# Nanobody variants against a YD repeat protein

A phenylalanine sits in a loop of the target, a Prevotellaceae YD repeat (two copies) sequence that may be one domain of a larger protein. Around this aromatic ring, loops and strands present a mixture of charged and nonpolar side chains to a nanobody binder.

Target sequence: MTQEELKVEYDKYNTSSIFDSLKESVEAQIIVTEVYKGFYYEIIPYSFLRVGMRKGNPVKQFNRLKSTKNLYFYGFNDKKQIIEVREGCEIENQFDYQFLFYEKDMFKSLIYNNGKILQNVSYCYQKKGNLVDKVLGKGRFGGREEYYFYDEDDKLQKIEVKQYDRIGQEAANLFYTIKYGPDGSIDTITKSTSMYEEIVYTEKKGELYPIKI

Starting nanobody: QVQLVESGGGLVQAGGSLRLSCAASRLTGDFDQDAWFRRAPGKEREFVAAILYAGDSTYYADSVKGRFTISRDHAKNTVSLQMNSLRPEDTAVYYCAATFSDDDKPGKSPHLYDYWGQGTRVTVSA

Predicted complex (target, then binder):
């Protein structure tokens, strides 16, 4: 799927009536909802850790909360798959919505803001059953493609990111390199471009994220 | 490769003004979000201001509201920060940052920005 084909897909899904229809259809299939203060499930490998975020905490008594800000609602279908993510906005009781549609060895992701405007359409392709191979996306203004590289033990080592501007021209590439500790748990994630390299995640909370040039 | 270059830093007395500019080289269009961050000695990068391509919406840290103005010149692919009523606590290295983001809300974390300038020093004397 090319960036031009992704643009066609983006335009197809970017209406309020389609949002309303998808929300109704998806929510009819939700059988369990889990609520967290802060993100918890990463739909795309390390998508939050790469930007310096840490996992949130479960909410046991949602009805006693004073605010919906920074709450994540994960809706599951009867196959235990996440089909909706609602992210609480700064405005009380308003949400950004992510809808997920699963097919063999791939899923489609649609992200809408609290104004029902499509922010992103993405196609996540998988290999070896559950390893992410690539994610091809188109947003409101540009495009983003991610390519995933594994070692001999199927541990994710590197993510190559290609970014495309509003006219479909490649703007720049960046890379994420993942390093693991002796026990196989994640140790660091490093973001790099031709201009700089920066540690964006370390297992020790509070590590600095300096700009290196 | 896209590169950001800041200019306009320098030494100024308290109560004075400076205008910072950020030029993007080798960019054929605008970024989705442009921002200014600053780093004072011994501190982490602090969000100062952002401007979104969509609607040219602007956002400011509470510490600079009413004193600083971010603006964009689409024809020149430049983003500026007009800094008025400067205080000694505004002393920092100022960085422009930018990203291609589908989000219509400002990114206030530095890690949300993929493109960074080298920084320009602003010193505000008492």
């Amino acid at each position: 799927m090319t960036q031009e084909e992704l643009k066609v897909e983006y335009d197809k899904y970017n209406t309020s009536s389609i949002f309303d229809s998808l929300k109704e259809s998806v929510e009819a299939q939700i059988i369990v909802t889990e609520v967290y203060k802060g993100f918890y499930y990463e739909i795309i490998p390390y998508s939050f850790l790469r930007v310096g975020m840490r996992k949130g905490n479960p909410v046991k008594q949602f009805n006693r909360l004073k605010s919906t800000k920074n709450l994540y609602f994960y809706g599951f279908n009867d196959k235990k798959q996440i089909i909706e993510v609602r992210e609480g906005c700064e405005i009380e009781n308003q949400f950004d919505y992510q809808f997920l549609f699963y097919e063999k060895d791939m899923f489609k992701s649609l992200i809408y803001n609290n104004g029902k405007i499509l922010q992103n359409v993405s196609y996540c392709y998988q290999k070896k059953g559950n390893l992410v191979d690539k994610v091809l996306g188109k947003g409101r203004f540009g495009g983003r493609e991610e390519y995933y590289f594994y070692d001999e033990d199927d541990k994710l080592q590197k993510i190559e990111v290609k970014q495309y501007d509003r006219i479909g021209q490649e703007a720049a590439n960046l890379f994420y390199t993942i390093k693991y500790g002796p026990d196989g748990s994640i140790d660091t994630i490093t973001k790099s471009t031709s201009m700089y390299e920066e540690i964006v995640y370390t297992e020790k909370k509070g590590e600095l994220y300096p700009i290196k040039i | 490769q896209v590169q950001l270059v800041e200019s306009g830093g320098g030494l100024v007395q308290a109560g004075g003004s400076l205008r910072l500019s950020c030029a993007a080289s080798r960019l054929t269009g605008d970024f989705d979000q442009d921002a200014w961050f600053r780093r004072a000695p011994g501190k982490e990068r602090e969000f100062v201001a952002a401007i979104l391509y969509a609607g040219d919406s602007t956002y400011y840290a509470d510490s600079v509201k009413g004193r600083f103005t971010i603006s964009r010149d689409h024809a020149k692919n430049t983003v500026s920060l007009q800094m008025n009523s400067l205080r000694p606590e505004d002393t920092a290295v100022y960085y422009c940052a930018a990203t291609f983001s589908d989000d219509d809300k400002p990114g206030k974390s530095p890690h949300l920005y993929d493109y960074w300038g080298q920084g320009t020093r602003v010193t505000v004397s008492a």

All structures and binding changes here were predicted by a computational model, and none was observed experimentally. Residues are numbered sequentially along each chain, not by an antibody scheme. Each variant was built from and compared with the parent sequence, meaning the best design up to that point.

1. F31L+D103G changed two of the binder's loops. Phe31 in CDR1 had made a backbone hydrogen bond to target Arg166, while Asp103 in CDR3 lay near the like-charged target Asp96. Computed binding went down sharply. No reliable complex was predicted, so contacts could not show which substitution was responsible.

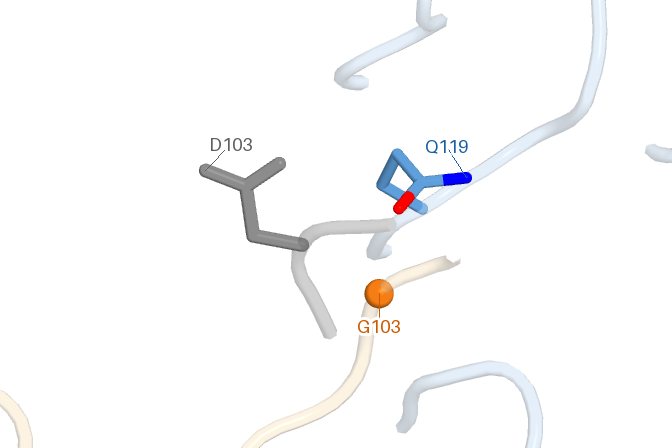
D103G near target Gln119, with the old side chain in gray, the new one in orange and the target in blue. These views use one predicted model apiece and draw its polar contacts as dashes; some don't hold up in repeat predictions, and the text doesn't count them.

2. K105G+H111F replaced Lys105, which had touched target Cys89 and formed a salt bridge with Asp96, and His111, which lay against target Val51 and Val200 and hydrogen-bonded to Glu198. The variant was predicted to bind more weakly. Gly105 made no lasting contact, and Phe111 kept the valines and reached target Tyr209 but could not hydrogen-bond through its ring. Either lost polar interaction may have mattered.

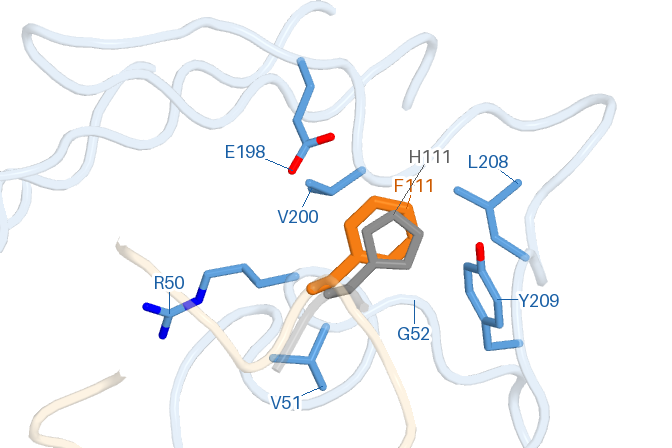
H111F among target Val51, Glu198, Val200 and Tyr209.

3. D32F exchanged a CDR1 aspartate that had rested on target Phe141 and paired with Arg166. Computed binding went up, and the variant became the parent sequence. Phe32 lay against target Phe141, Gly142, Asp165 and Arg166, while binder Asp102 gained hydrogen bonds to the target backbone at Arg140 and Phe141. Added packing, or the removal of a negative charge near target Asp165, apparently outweighed the salt bridge.

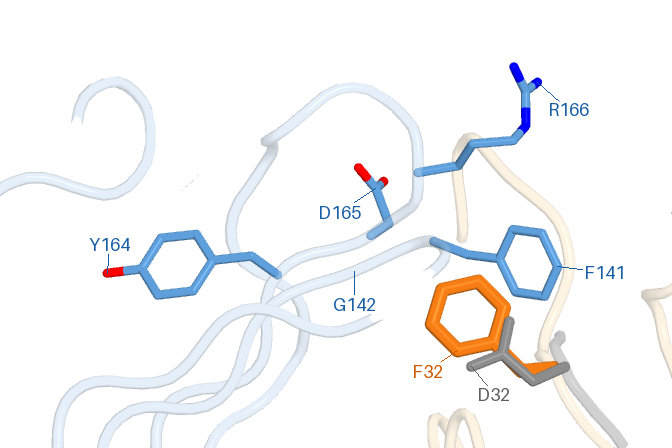
D32F beside target Phe141, Gly142, Asp165 and Arg166.

4. D104R+Y115F altered CDR3, where Asp104 had hydrogen-bonded to target Asn113 and Gln119, and Tyr115 to target Gln163 and the backbone of Ala172. The pair was predicted to be helpful, and both substitutions were carried forward. The binder shifted, with Phe115 against target Gln163, Ala171 and Ala172, and binder Val2 forming a backbone hydrogen bond with that Ala171. Arg104 sat near the like-charged target Arg144, so the new packing seemed the likelier benefit, though neither substitution was tested alone.

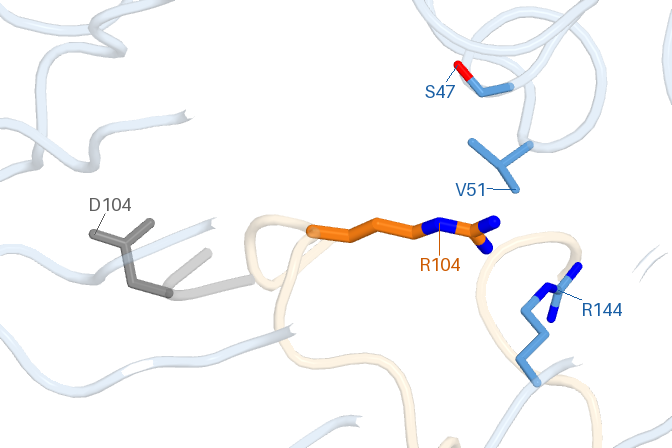
D104R with target Ser47, Val51 and Arg144, the old binder overlaid on the new pose.

5. D102Q+F115V replaced Asp102, which had touched target Gln119 and Phe141, and the ring lying on target Gln163, Ala171 and Ala172. Weaker binding was predicted. Gln102 hydrogen-bonded to the target backbone at Arg140 and Phe141, but Val115 only grazed target Ala172, and binder Val2 lost its hold. Valine was probably too short to fill the ring's place.

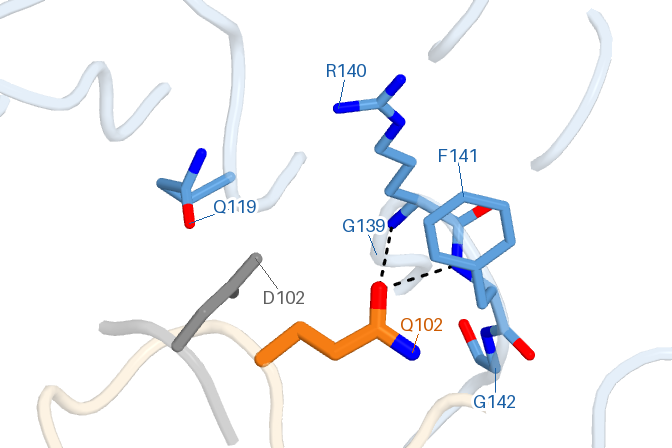
D102Q beside target Gln119, Arg140 and Phe141.

6. L27Y+G29S changed two CDR1 residues at the edge of the interface, Leu27 brushing target Asp165 and Gly29 brushing target Arg166. Computed binding went down. The new side chains hardly engaged the target either, and binder Thr28 lost its backbone hydrogen bonds. Binder Arg26 gained a salt bridge to target Asp165, but this apparently did not make up for a disturbed loop.

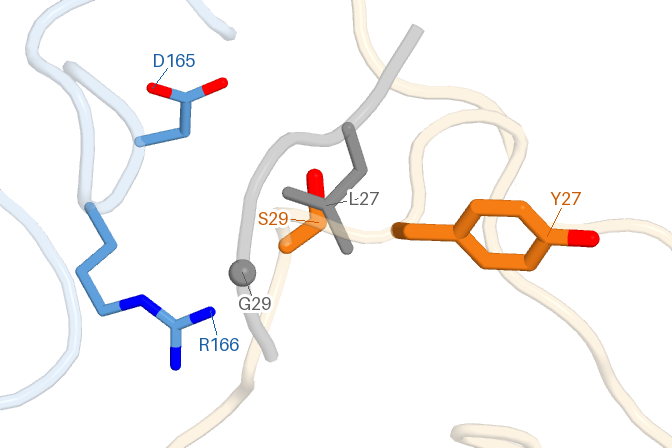
L27Y+G29S near target Asp165 and Arg166.

7. F100G+H111G removed two CDR3 rings. Phe100 had nestled against target Phe141, Asp165 and Ala171, and His111 against target Val51, Val200 and Glu198. This variant was predicted to bind far more weakly. The model found no dependable placement for it, plausibly because the glycines emptied two separate patches and made the loop more flexible.

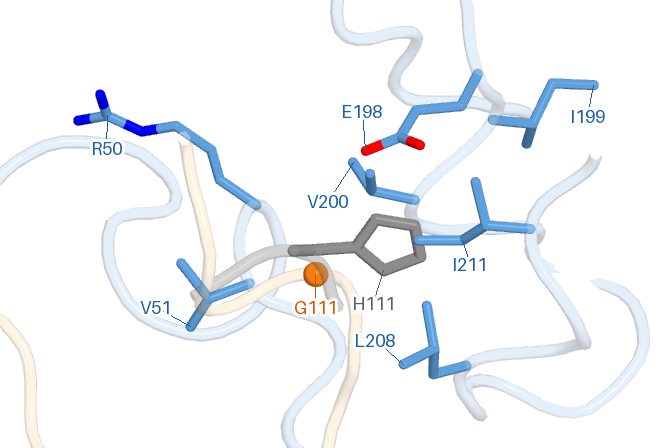
H111G among target Val51, Glu198 and Val200.

8. R26D+D102P reversed the charge of Arg26, which had only skimmed target Asp165, and put proline where Asp102 met target Gln119 and Phe141. The pair was predicted to be harmless but brought no gain, so the parent sequence stayed. Asp26 remained peripheral and Pro102 still touched target Gln119, suggesting that neither original side chain was essential.

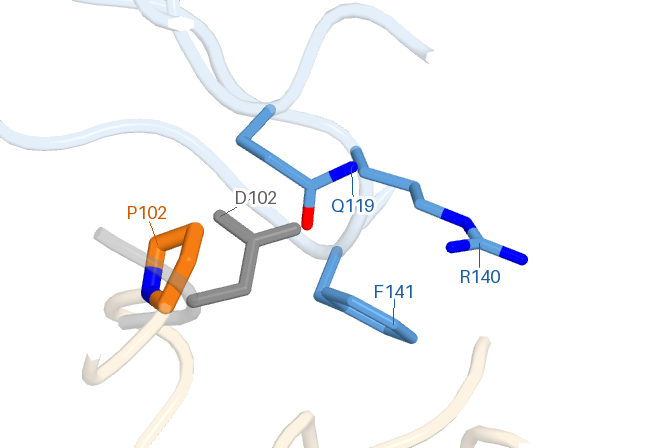
D102P beside target Gln119, Arg140 and Phe141.

9. F100Q+S109W swapped the ring between target Phe141, Asp165 and Ala171 for an amide, and enlarged Ser109, which had hydrogen-bonded to the backbone of target Val51. Computed binding fell steeply. Gln100 hydrogen-bonded to the target backbone at Phe141 and Tyr164, and Trp109 leaned on target Met53. These contacts seemed a poor trade for the phenyl ring, the serine's hydrogen bond, or both.

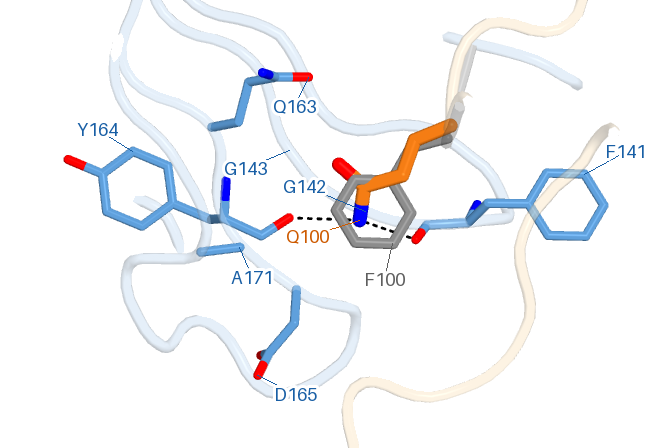
F100Q among target Phe141, Tyr164, Asp165 and Ala171.

10. G29W placed the largest side chain where glycine had scarcely reached target Arg166. The substitution was predicted to be very harmful. Trp29 pressed against target Asp165 and Ala171, while binder Thr28 and Val2 lost their respective backbone hydrogen bonds to those residues. As with Ser29 in variant 6, a side chain here probably unsettled its neighbors.

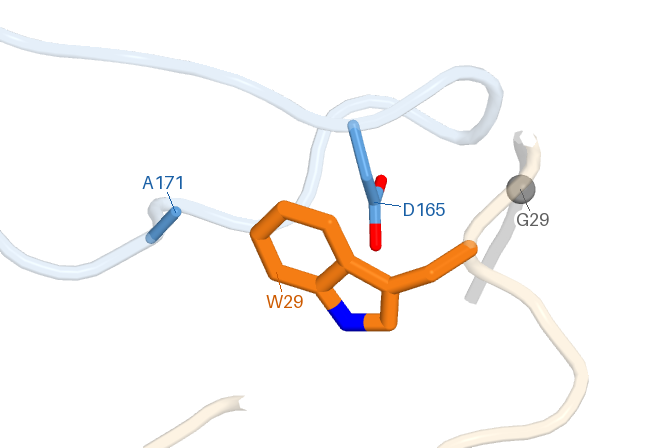
G29W with target Asp165 and Ala171, the old binder overlaid on the new pose.

11. F32Y+F100H made two binder rings more polar. Both had touched target Phe141, with Phe100 also reaching target Asp165 and Ala171. Much weaker binding was predicted. Tyr32 preserved its contact, but His100 retained only target Asp165. Together with variants 7 and 9, this suggested that position 100 needed a large nonpolar ring.

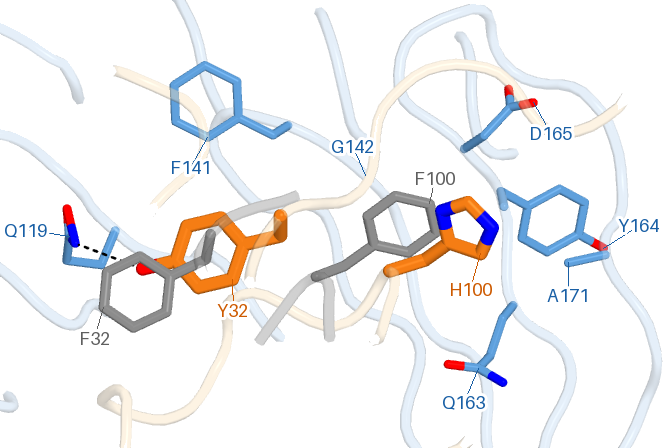
F32Y+F100H around target Phe141, Asp165 and Ala171.

12. H111G+F115R took away the histidine beside target Val51, Val200 and Glu198, and introduced a charge where Phe115 covered target Gln163, Ala171 and Ala172. Computed binding went down by a wide margin. There was no trustworthy complex to inspect, though the missing histidine and a charged group facing alanines were both plausible causes.

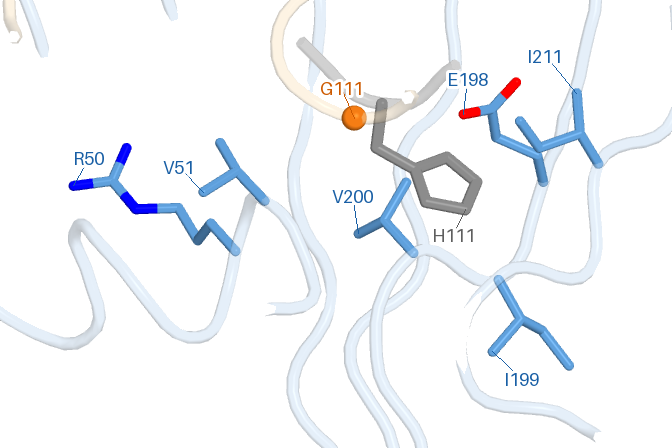
H111G near target Arg50, Val51, Glu198 and Val200.

13. L112F+F115Y enlarged Leu112, which had touched target Val51, and restored tyrosine beside target Gln163, Ala171 and Ala172. The combination was predicted to be strongly harmful. Phe112 kept the valine contact and Tyr115 regained its earlier hydrogen bonds, but binder Val2 and Thr28 lost their backbone bonds to the target. This mirrored variant 4 and hinted that the hydroxyl favored a poorer seating, although Phe112 may have contributed.

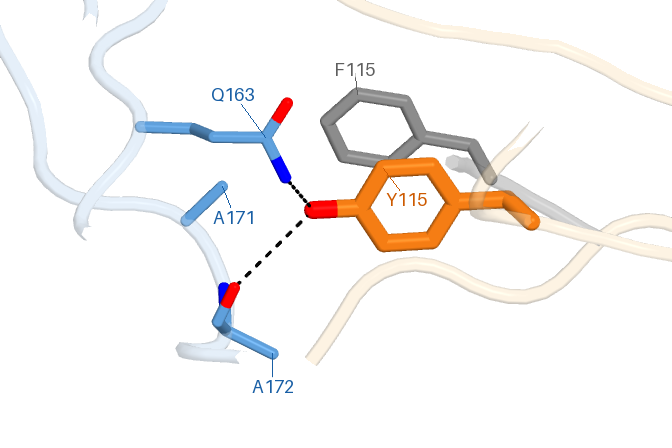
F115Y beside target Gln163, Ala171 and Ala172.

14. T28I+D30G replaced Thr28, which had touched target Ile167 and made backbone hydrogen bonds to Asp165 and Arg166, and Asp30, which met target Phe141 and formed a salt bridge with Arg166. The variant was predicted to bind more weakly. Ile28 kept only target Ile167, and Gly30 had little contact with target Phe141. The loss of polar links to this target loop was a likely cause.

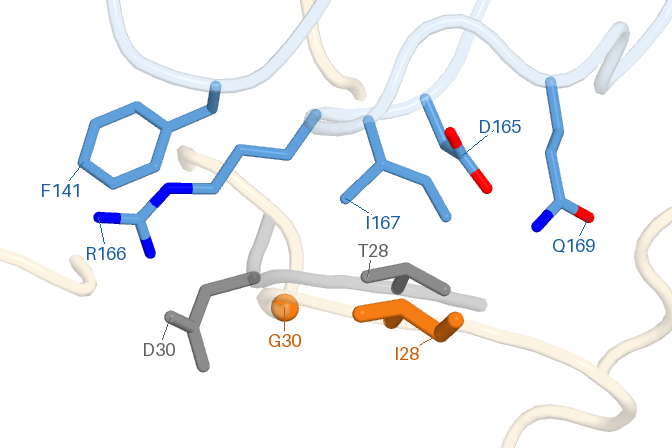
T28I+D30G with target Phe141, Asp165, Arg166 and Ile167.

15. T28K+F32N changed the same threonine alongside target Asp165, Arg166 and Ile167, together with Phe32, which by then touched only target Phe141. This variant was predicted to bind more tightly and became the parent sequence. Lys28 preserved the threonine's contacts and added packing against target Asp165, whose negative charge may have suited it. Asn32 still met target Phe141, so a ring at position 32 appeared unnecessary. The two contributions could not be separated.

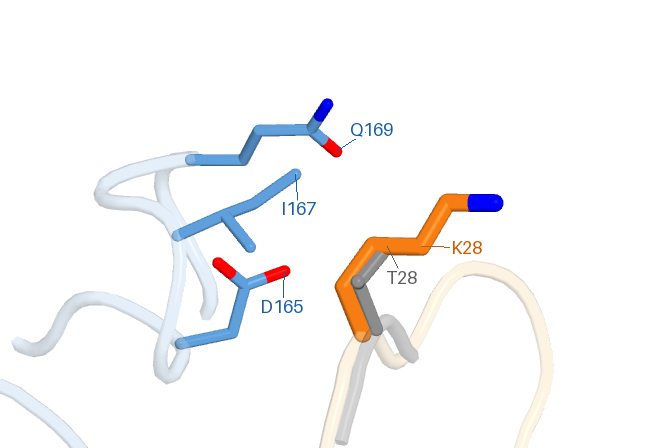
T28K beside target Asp165, Ile167 and Gln169.

16. F31G removed a CDR1 ring that had made only glancing contact with target Phe141. Computed binding dropped heavily. Gly31 had no persistent contact, the binder shifted, and its Val2 and Lys28 lost backbone hydrogen bonds to target Ala171 and Asp165. The ring's own contacts did not explain so large an effect. It may have supported the loop's shape, which would also fit the result with leucine in variant 1.

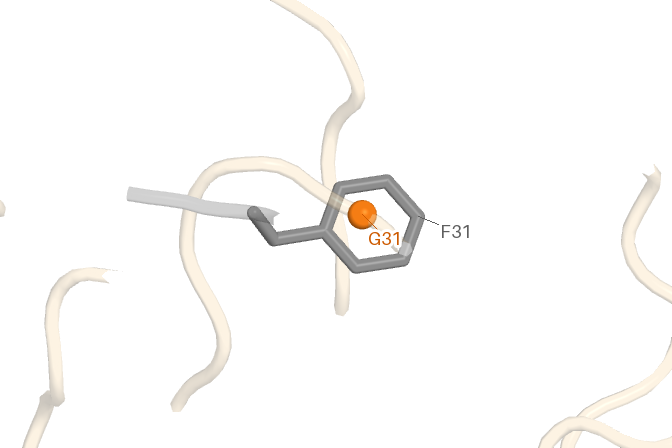
F31G, with no target residue near enough to be drawn.

The best design overall was variant 15, which carried T28K+D32N+D104R+Y115F relative to the start and was predicted to bind far more tightly than it, with a confidently modelled interface.

Final nanobody: QVQLVESGGGLVQAGGSLRLSCAASRLKGDFNQDAWFRRAPGKEREFVAAILYAGDSTYYADSVKGRFTISRDHAKNTVSLQMNSLRPEDTAVYYCAATFSDDRKPGKSPHLYDFWGQGTRVTVSA

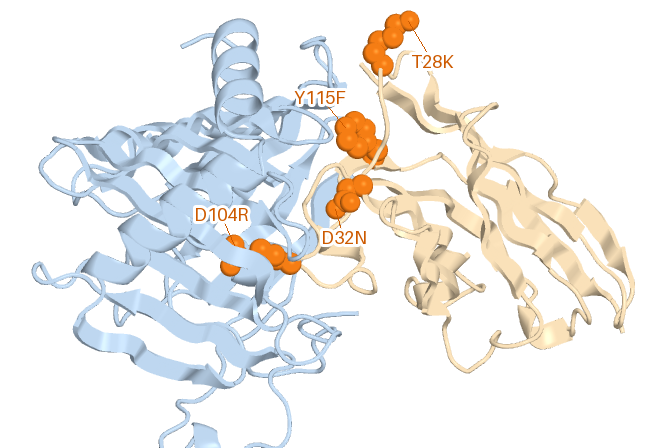
The whole final complex, with the target in pale blue, the binder in pale orange and side chains that differ from the start as orange spheres.

For this target, the predictions favored nonpolar rings at two CDR3 positions: Phe100 against target Phe141, Asp165 and Ala171, and Phe115 against target Gln163, Ala171 and Ala172. They also favored histidine at binder position 111, where it could both lie on target Val51 and Val200 and hydrogen-bond to Glu198. These preferences were all inferred from paired substitutions. In the final model, salt bridges joined binder Asp114 to target Arg144 and Lys191, binder Arg45 to target Glu198, and binder Arg104 to target Glu87, although positions 114 and 45 were never varied.

In CDR1, the predictions favored lysine at 28, glycine at 29, aspartate at 30, phenylalanine at 31 and an uncharged residue at 32, with the binder backbone at positions 2 and 28 bonded to the target. They argued against bulk at 29, polar replacements at 100 or 115, and glycine in place of the rings at 31, 100 or 111. Above all, they disfavored new side-chain contacts that came at the expense of those backbone hydrogen bonds.